# Side-chain swaps in a minibinder for a lipoyl-binding domain

The target is a lipoyl-binding domain-containing protein from Pseudomonadota, and the sequence used here may represent a single domain of it.

Target sequence: MIYKLLVPGPIDDVEQVRVLEWHGEEGHAFAQGELVVELETHKALVEVRAGQAGILRSVISREGDWVDIGSPLGLLSDKADEPVPESLEELAEMALSFEVS

The starting design is a helical minibinder of 86 residues: SQEEELEAEFARESDALMQKHMRKKNALRRNYERRIAKAGGEEAERLKREFQREKAELFNRYKRQLRALMADQERRRIALRAALAQ

Co-folded model of the target and the binder:
């Protein structure tokens, strides 16, 4: 199954975040609880962790990009060789946890 | 407004810090790529692990710098608001 990882929210007084660091390249297998991506707001950092295992298939929001809350960050899959669709609209959401610091 | 100008300055400061970090990260990656290409087997795998550790350390230093910058920006934001309220 292919999942879309979304910018988490709501975050108080935050409409956009900047992608600081992806903690794996395309093809990286993230375990549940593993740090996937770190983001910045105007006043805090946001750590995003995988809420389920998944293989990073595509980076949509790249390091340095400003993106809206709820925008897609990337695509993950259960298996390395699953076809990645062109449309994101009907994809399941990747489970995540996040911490604002 | 003065507030908008201050926020634009903060964005430029944060962007400059990130660009500096990205230059350091890119230099680190290129150095390890050359060394890994010359190595084989076990040594190449050791170098890959070392690269990940050094990349993580570089990012942690960047995060400390960014947090310090954000704290300074917040103090400056508060000072402007106080000045405008008078």
């Amino acid at each position: 199954m292919i999942y879309k990882l979304l910018v988490p929210g709501p975050i108080d007084d935050v409409e956009q975040v900047r992608v600081l660091e992806w903690h794996g390249e395309e093809g990286h297998a993230f375990a549940q609880g593993e740090l996937v991506v770190e983001l910045e707001t105007h006043k805090a950092l946001v750590e995003v962790r995988a809420g389920q295992a998944g293989i990073l298939r595509s980076v949509i929001s790249r390091e340095g990009d400003w993106v809206d809350i709820g925008s897609p960050l990337g695509l993950l899959s259960d298996k390395a060789d699953e076809p990645v669709p062109e449309s994101l609209e009907e994809l399941a959401e990747m489970a995540l946890s996040f911490e604002v610091s | 407004s003065q507030e908008e100008e201050l926020e634009a300055e903060f964005a430029r400061e944060s962007d400059a810090l990130m660009q500096k970090h990205m230059r350091k990260k890119n230099a680190l990656r290129r150095n390890y790529e050359r060394r890994i290409a010359k190595a084989g087997g076990e040594e190449a795998e050791r170098l890959k692990r070392e690269f990940q550790r050094e990349k993580a350390e570089l990012f942690n230093r960047y995060k400390r710098q960014l947090r310090a910058l954000m704290a300074d920006q917040e103090r400056r934001r508060i000072a402007l608001r106080a000045a405008l309220a008078q």

The site spans target strands bearing Arg18, Leu20, Glu21, Glu38, Glu40 and Leu45, together with loop residues including His42, Lys43, Ala44 and Glu63. The binder faces it with two helices. Each round makes one swap in the baseline, the best design up to that point. All structures and effects come from comparing computed models, and none is measured.

## Round 1: lysine 25 to arginine

Lys25, on the binder's first helix, forms salt bridges with the target's Glu21 and Glu63. With arginine there, the binder is predicted to be looser than the baseline, and the swap is dropped. Arginine keeps these bridges, and the binder's His21 even gains a hydrogen bond to Glu21, so the contacts do not explain the decline.

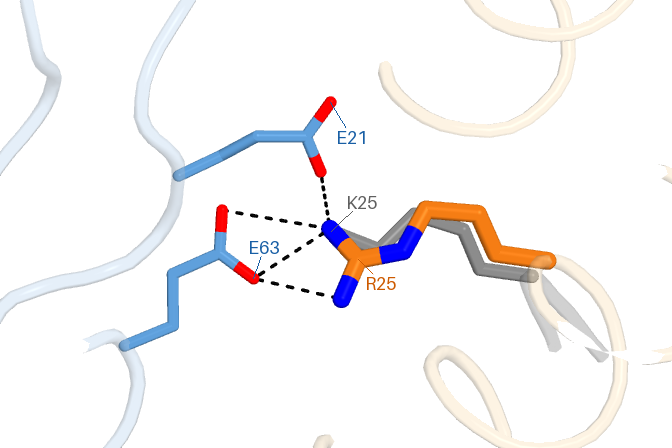
Lysine 25 to arginine near Glu21 and Glu63, with the old side chain in gray, the new one in orange and target residues in blue. Dashes in these pictures mark polar contacts in a single prediction; only those that persist from model to model count as bonds in the text.

## Round 2: lysine 55 to glutamate

Lys55, on the second helix, only grazes the target's Glu21. The model reports severely impaired binding for glutamate, so lysine stays. No confident placement of the binder emerges. Reversing a charge beside an acidic patch plausibly introduces repulsion, even from the rim of the interface.

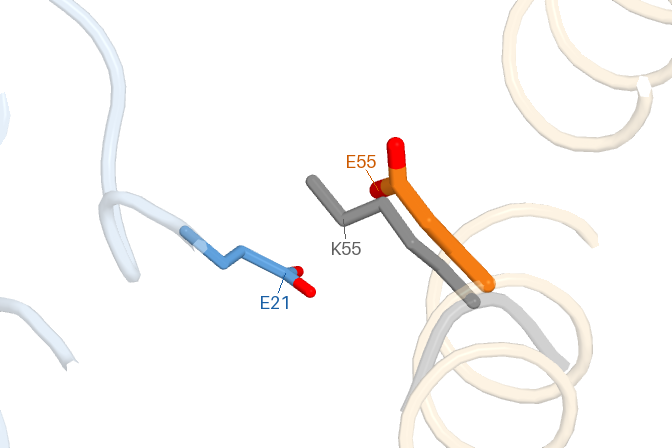
Lysine 55 to glutamate, with the target's Glu21.

## Round 3: lysine 25 to histidine

This swap again replaces the lysine that bridges the target's Glu21 and Glu63. Predicted affinity is far lower, and the baseline stands. Histidine makes no stable contact with the target, probably because it is shorter and mostly uncharged at neutral pH.

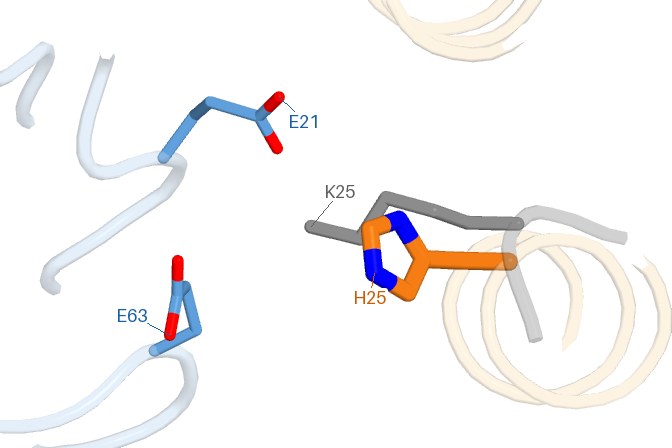
Lysine 25 to histidine, with the target's Glu21 and Glu63.

## Round 4: serine 14 to glutamate

Ser14, on the first helix, lightly brushes the target's Arg18 and Glu40. The glutamate variant is expected to bind much more loosely and is set aside. Its position on the target is uncertain. Any attraction to Arg18 may be outweighed by crowding or by repulsion from Glu40.

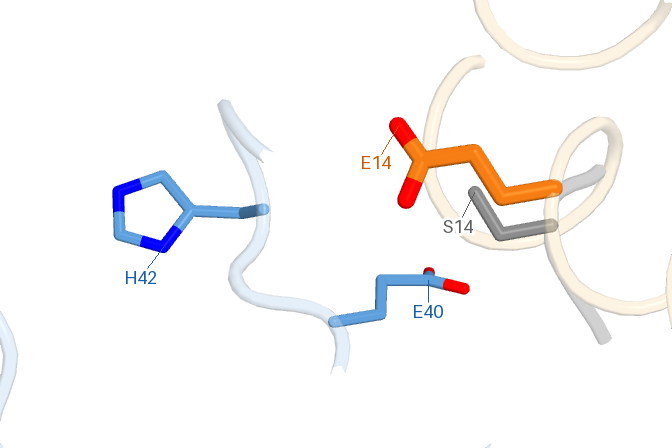
Serine 14 to glutamate, with the target's Glu40 and His42.

## Round 5: tyrosine 62 to glutamine

Tyr62, on the second helix, rests against the target's Leu20. Glutamine sharply impairs modelled binding, so tyrosine is retained. The variant has no reliable pose, which suggests that a flexible, polar amide is a poor substitute for an aromatic ring covering this leucine.

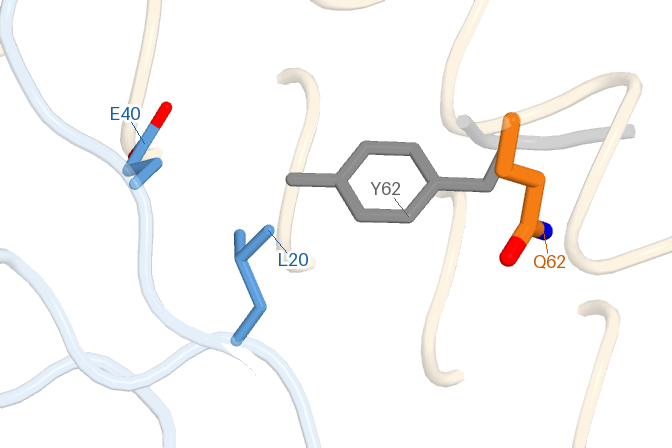
Tyrosine 62 to glutamine, with the target's Leu20 and Glu40.

## Round 6: methionine 22 to isoleucine

Met22, on the first helix, makes only marginal contact with the target's Glu63. Computed affinity is lower with isoleucine, and the swap is discarded. Isoleucine has no persistent target contact. Elsewhere the binder's Phe59 loses its packing on Leu20, while its His21 gains a hydrogen bond to Glu21 and its Met70 reaches Leu45. The branched side chain may shift how the helices sit.

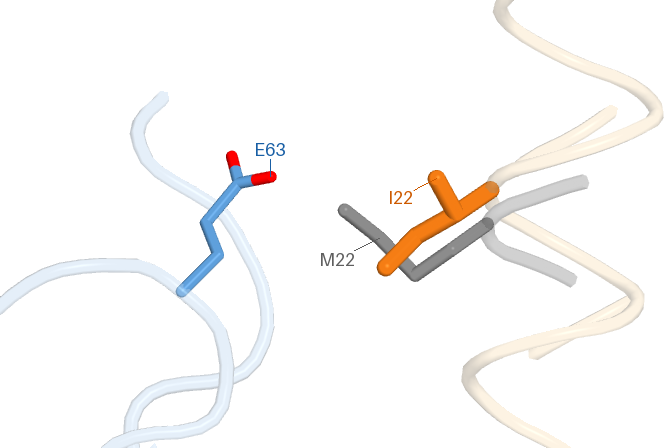
Methionine 22 to isoleucine, with the target's Glu63.

## Round 7: aspartate 15 to methionine

Asp15, on the first helix, forms a salt bridge with the target's Arg18. The methionine variant is predicted to be far looser than the baseline and goes no further. Methionine packs against Arg18, but nonpolar contact apparently cannot make up for the lost charge pairing.

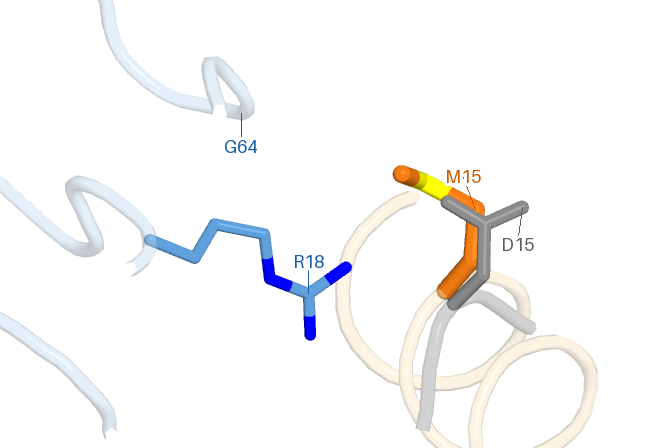
Aspartate 15 to methionine, with the target's Arg18 and Gly64.

## Round 8: lysine 63 to alanine

The binder's Lys63, on the second helix, lies against the target's Glu38 and Leu45 and forms a salt bridge with Glu38. The model indicates impaired binding for alanine, leaving the baseline unchanged. Alanine scarcely reaches Leu45 and loses Glu38 altogether, although the binder's His21 gains a hydrogen bond to Glu21. Lysine probably contributes through both its hydrocarbon stem and its charged tip.

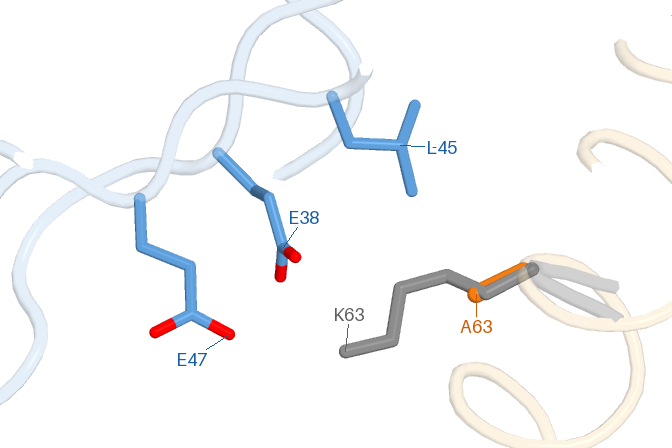
Lysine 63 to alanine, with the target's Glu38, Leu45 and Glu47.

## Round 9: methionine 70 to phenylalanine

Met70, on the second helix, packs against the target's Glu40, Lys43 and Ala44. Predicted affinity is higher with phenylalanine, and this variant becomes the baseline. The ring lies against His42, Lys43 and Ala44, exchanging the Glu40 contact for His42, while the binder's Leu66 ceases to pack on Leu20. A broad, rigid ring may fit this loop better than a flexible methionine does.

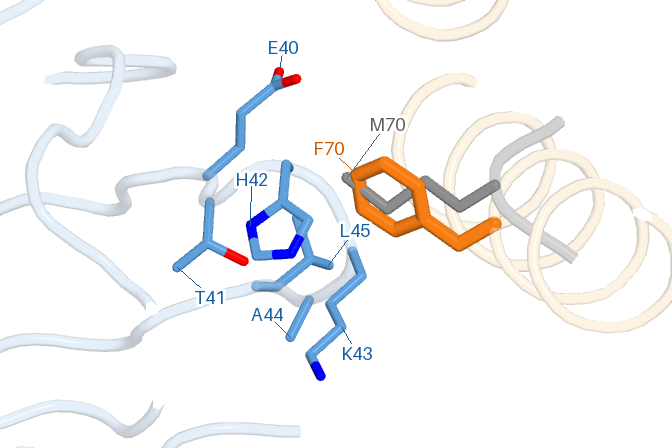
Methionine 70 to phenylalanine, with the target's Glu40 through Leu45.

## Round 10: methionine 22 to arginine

In the baseline carrying Phe70, Met22 still sits at the fringe of the target's Glu63. With arginine the binder is expected to be much looser, so methionine remains. Arginine only skims Glu63 and Gly64 and forms no salt bridge. The binder's Leu66 loses Glu40, while its His21 gains a hydrogen bond to Glu21 and its Lys63 a salt bridge to Glu47. These mixed changes do not readily explain so large a drop.

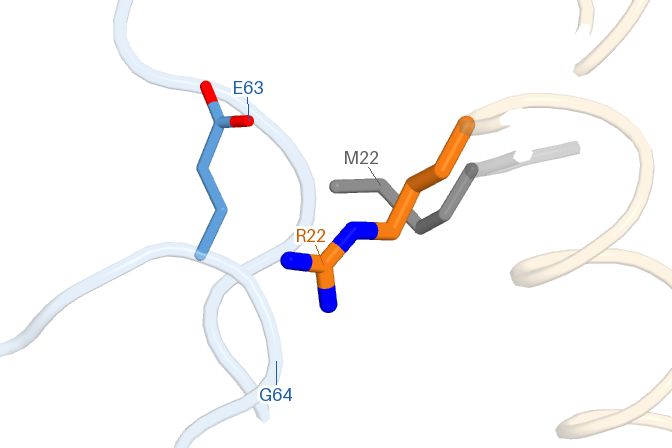
Methionine 22 to arginine, with the target's Glu63 and Gly64.

## Round 11: phenylalanine 59 to glutamine

Phe59, on the second helix, covers the target's Leu20, Glu21, His23 and Glu38. Modelled binding is essentially unaltered by glutamine, and the baseline keeps phenylalanine. Glutamine still packs on Leu20 and Glu21 and forms hydrogen bonds with Glu21 and Glu38. The binder's Lys25 gains a hydrogen bond to the Leu20 backbone, while its Lys63 loses packing on Glu38. On this partly polar surface, the new bonds seem to offset the lost packing.

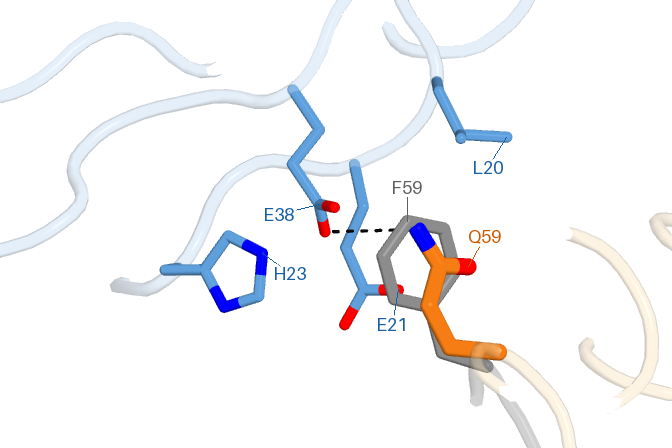
Phenylalanine 59 to glutamine, with the target's Leu20, Glu21, His23 and Glu38.

## Round 12: leucine 66 to histidine

Leu66, on the second helix, packs against the target's Glu40. Computed affinity is far lower with histidine, which is not adopted. The model cannot place this variant with confidence. A polar, planar ring may fit badly in a space close to the target's Leu20 and Leu45.

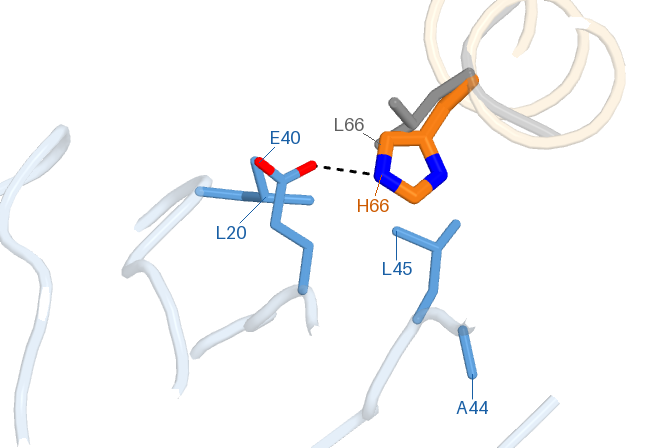
Leucine 66 to histidine, with the target's Leu20, Glu40, Ala44 and Leu45.

## Round 13: phenylalanine 70 to tyrosine

Phe70 rests on the target's His42, Lys43 and Ala44, and tyrosine adds a hydroxyl to its ring. The resulting binder is predicted to be much looser, so Phe70 stays. Tyrosine preserves the packing and adds hydrogen bonds to Glu40 and the Thr41 backbone, so the contacts alone do not account for the loss. Burying the hydroxyl may cost more than those bonds return.

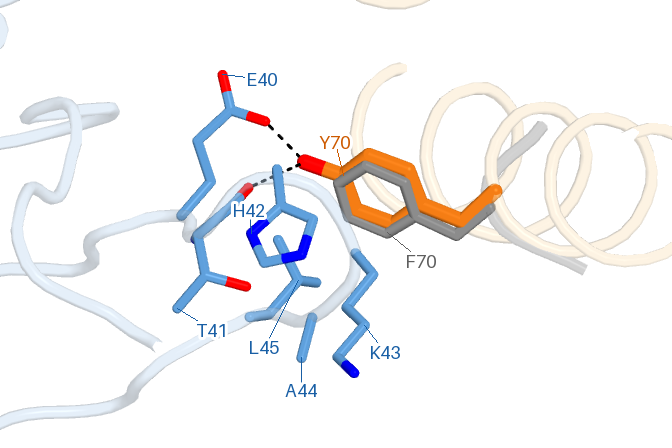
Phenylalanine 70 to tyrosine, with the target's Glu40 through Leu45.

## Round 14: lysine 25 to arginine, with Phe70 present

The swap from round 1 recurs in the current baseline, where Lys25 still pairs with the target's Glu21 and Glu63. The model again reports impaired binding, and lysine is kept. The salt bridges persist, but the binder's Leu66 loses its packing on Glu40. The agreement between the two backgrounds suggests that shape matters at position 25 as well as charge.

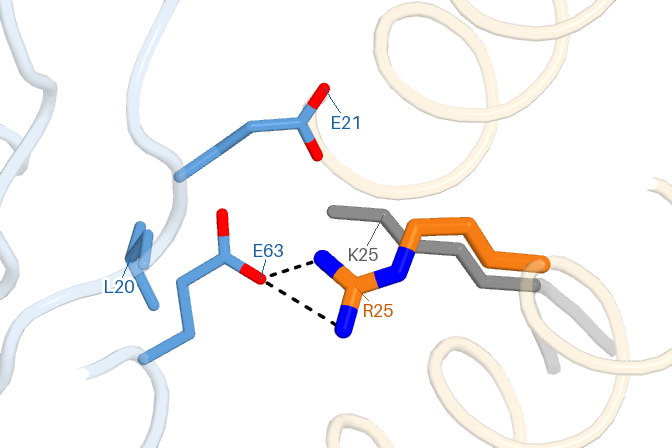
Lysine 25 to arginine, with the target's Leu20, Glu21 and Glu63.

## Round 15: methionine 18 to phenylalanine

The binder's Met18, on the first helix, packs against the target's Arg18 and Leu20. Predicted affinity is higher with phenylalanine, which joins Phe70 in the new baseline. The ring keeps these contacts and extends to Gly64. Because glycine has no side chain, it probably leaves an open surface on which a flat ring can settle.

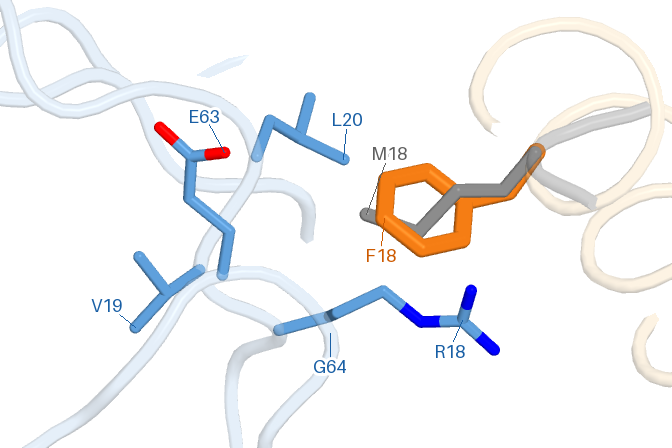
Methionine 18 to phenylalanine, with the target's Arg18, Val19, Leu20, Glu63 and Gly64.

## Round 16: glutamate 7 to arginine

Glu7, early in the first helix, has only slight contact with the target's His42. The arginine variant is expected to bind about as well as the baseline and is not carried forward. Arginine finds no lasting partner on the target. The binder's Leu66 loses Leu45, and its Arg67 loses a hydrogen bond to the Ser101 backbone, at no evident cost. Position 7 appears too peripheral for its charge to matter much.

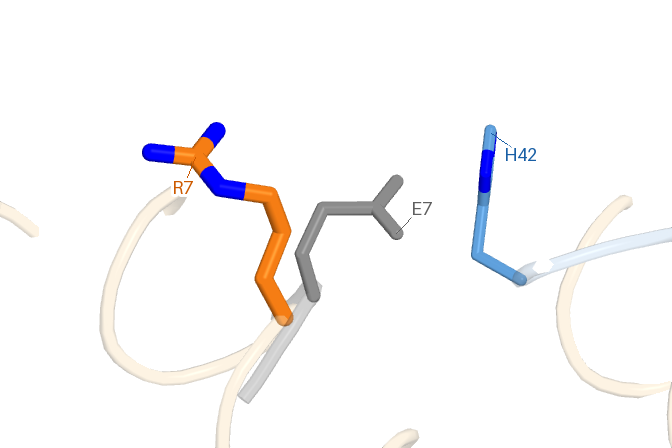
Glutamate 7 to arginine, with the target's His42.

## Round 17: lysine 63 to tyrosine

The binder's Lys63 packs on the target's Glu38 and Leu45 and pairs its charge with Glu38. Tyrosine greatly impairs modelled binding, so lysine remains. The ring retains the packing and forms a hydrogen bond with Glu47, and the binder's Phe70 gains contact with Leu45. However, the salt bridge disappears, as do the hydrogen bonds from the binder's Arg67 to Ser101. Together with the alanine result, this points to a need for positive charge, with the ring's bulk perhaps disturbing Arg67 as well.

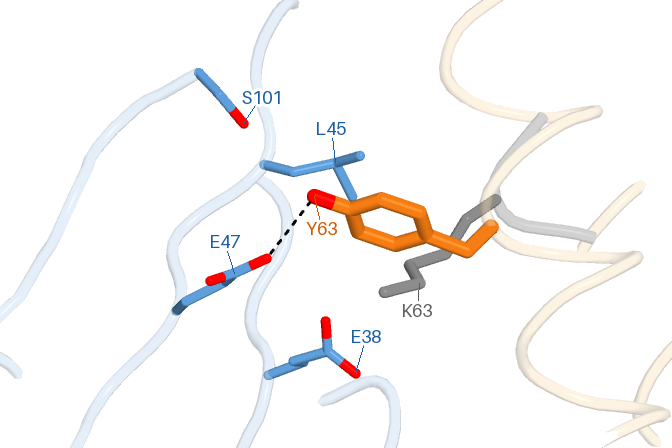
Lysine 63 to tyrosine, with the target's Glu38, Leu45, Glu47 and Ser101.

## Round 18: phenylalanine 59 to tyrosine

Phe59 lies across the target's Leu20, Glu21, His23 and Glu38. Computed affinity is similar with tyrosine, and the baseline is unchanged. Tyrosine keeps all of this packing and adds a hydrogen bond to Glu38. As with glutamine, the polar group seems to be accommodated without net benefit, perhaps because it merely replaces water around the glutamate.

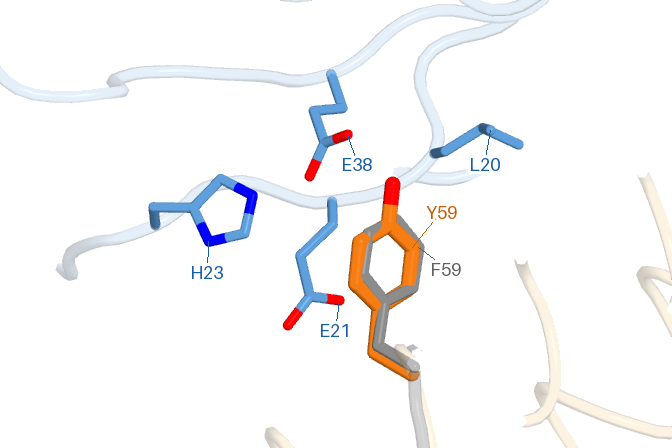
Phenylalanine 59 to tyrosine, with the target's Leu20, Glu21, His23 and Glu38.

## The final design and what the target favors

The best design carries two swaps, methionine 70 to phenylalanine and methionine 18 to phenylalanine. It is predicted to bind far better than the starting design, with a confidently modelled interface.

Final sequence: SQEEELEAEFARESDALFQKHMRKKNALRRNYERRIAKAGGEEAERLKREFQREKAELFNRYKRQLRALFADQERRRIALRAALAQ

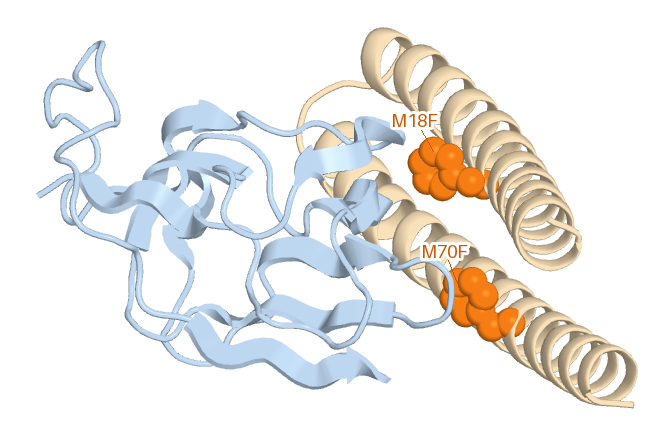
The final complex, with the target in pale blue, the binder in pale orange and the side chains that differ from the start as orange spheres.

The predictions favor nonpolar packing framed by matched charges. Phenylalanine suits binder position 18, over the target's Arg18, Leu20 and Gly64, and position 70, against Glu40 and the loop from His42 to Ala44. The binder's Tyr62 covers Leu20, and its Leu66 meets Glu40 and Leu45. Around these, the models favor aspartate at 15 for the target's Arg18, lysine at 25 for Glu21 and Glu63, and lysine at 63 for Glu38. The binder's Arg67 contacts Leu45 and Ser101, although it is never itself swapped. Position 59 accepts phenylalanine, tyrosine or glutamine, and position 7 accepts glutamate or arginine.

The predictions disfavor removing the salt bridges, substituting arginine for Lys25, and placing glutamate at binder position 14 or 55. They also disfavor glutamine at 62, histidine at 66, tyrosine at 70, and isoleucine or arginine in place of Met22. On this target, an added hydrogen bond is by itself no sign of better predicted binding, and both computed gains come from placing a nonpolar ring where a methionine already packs.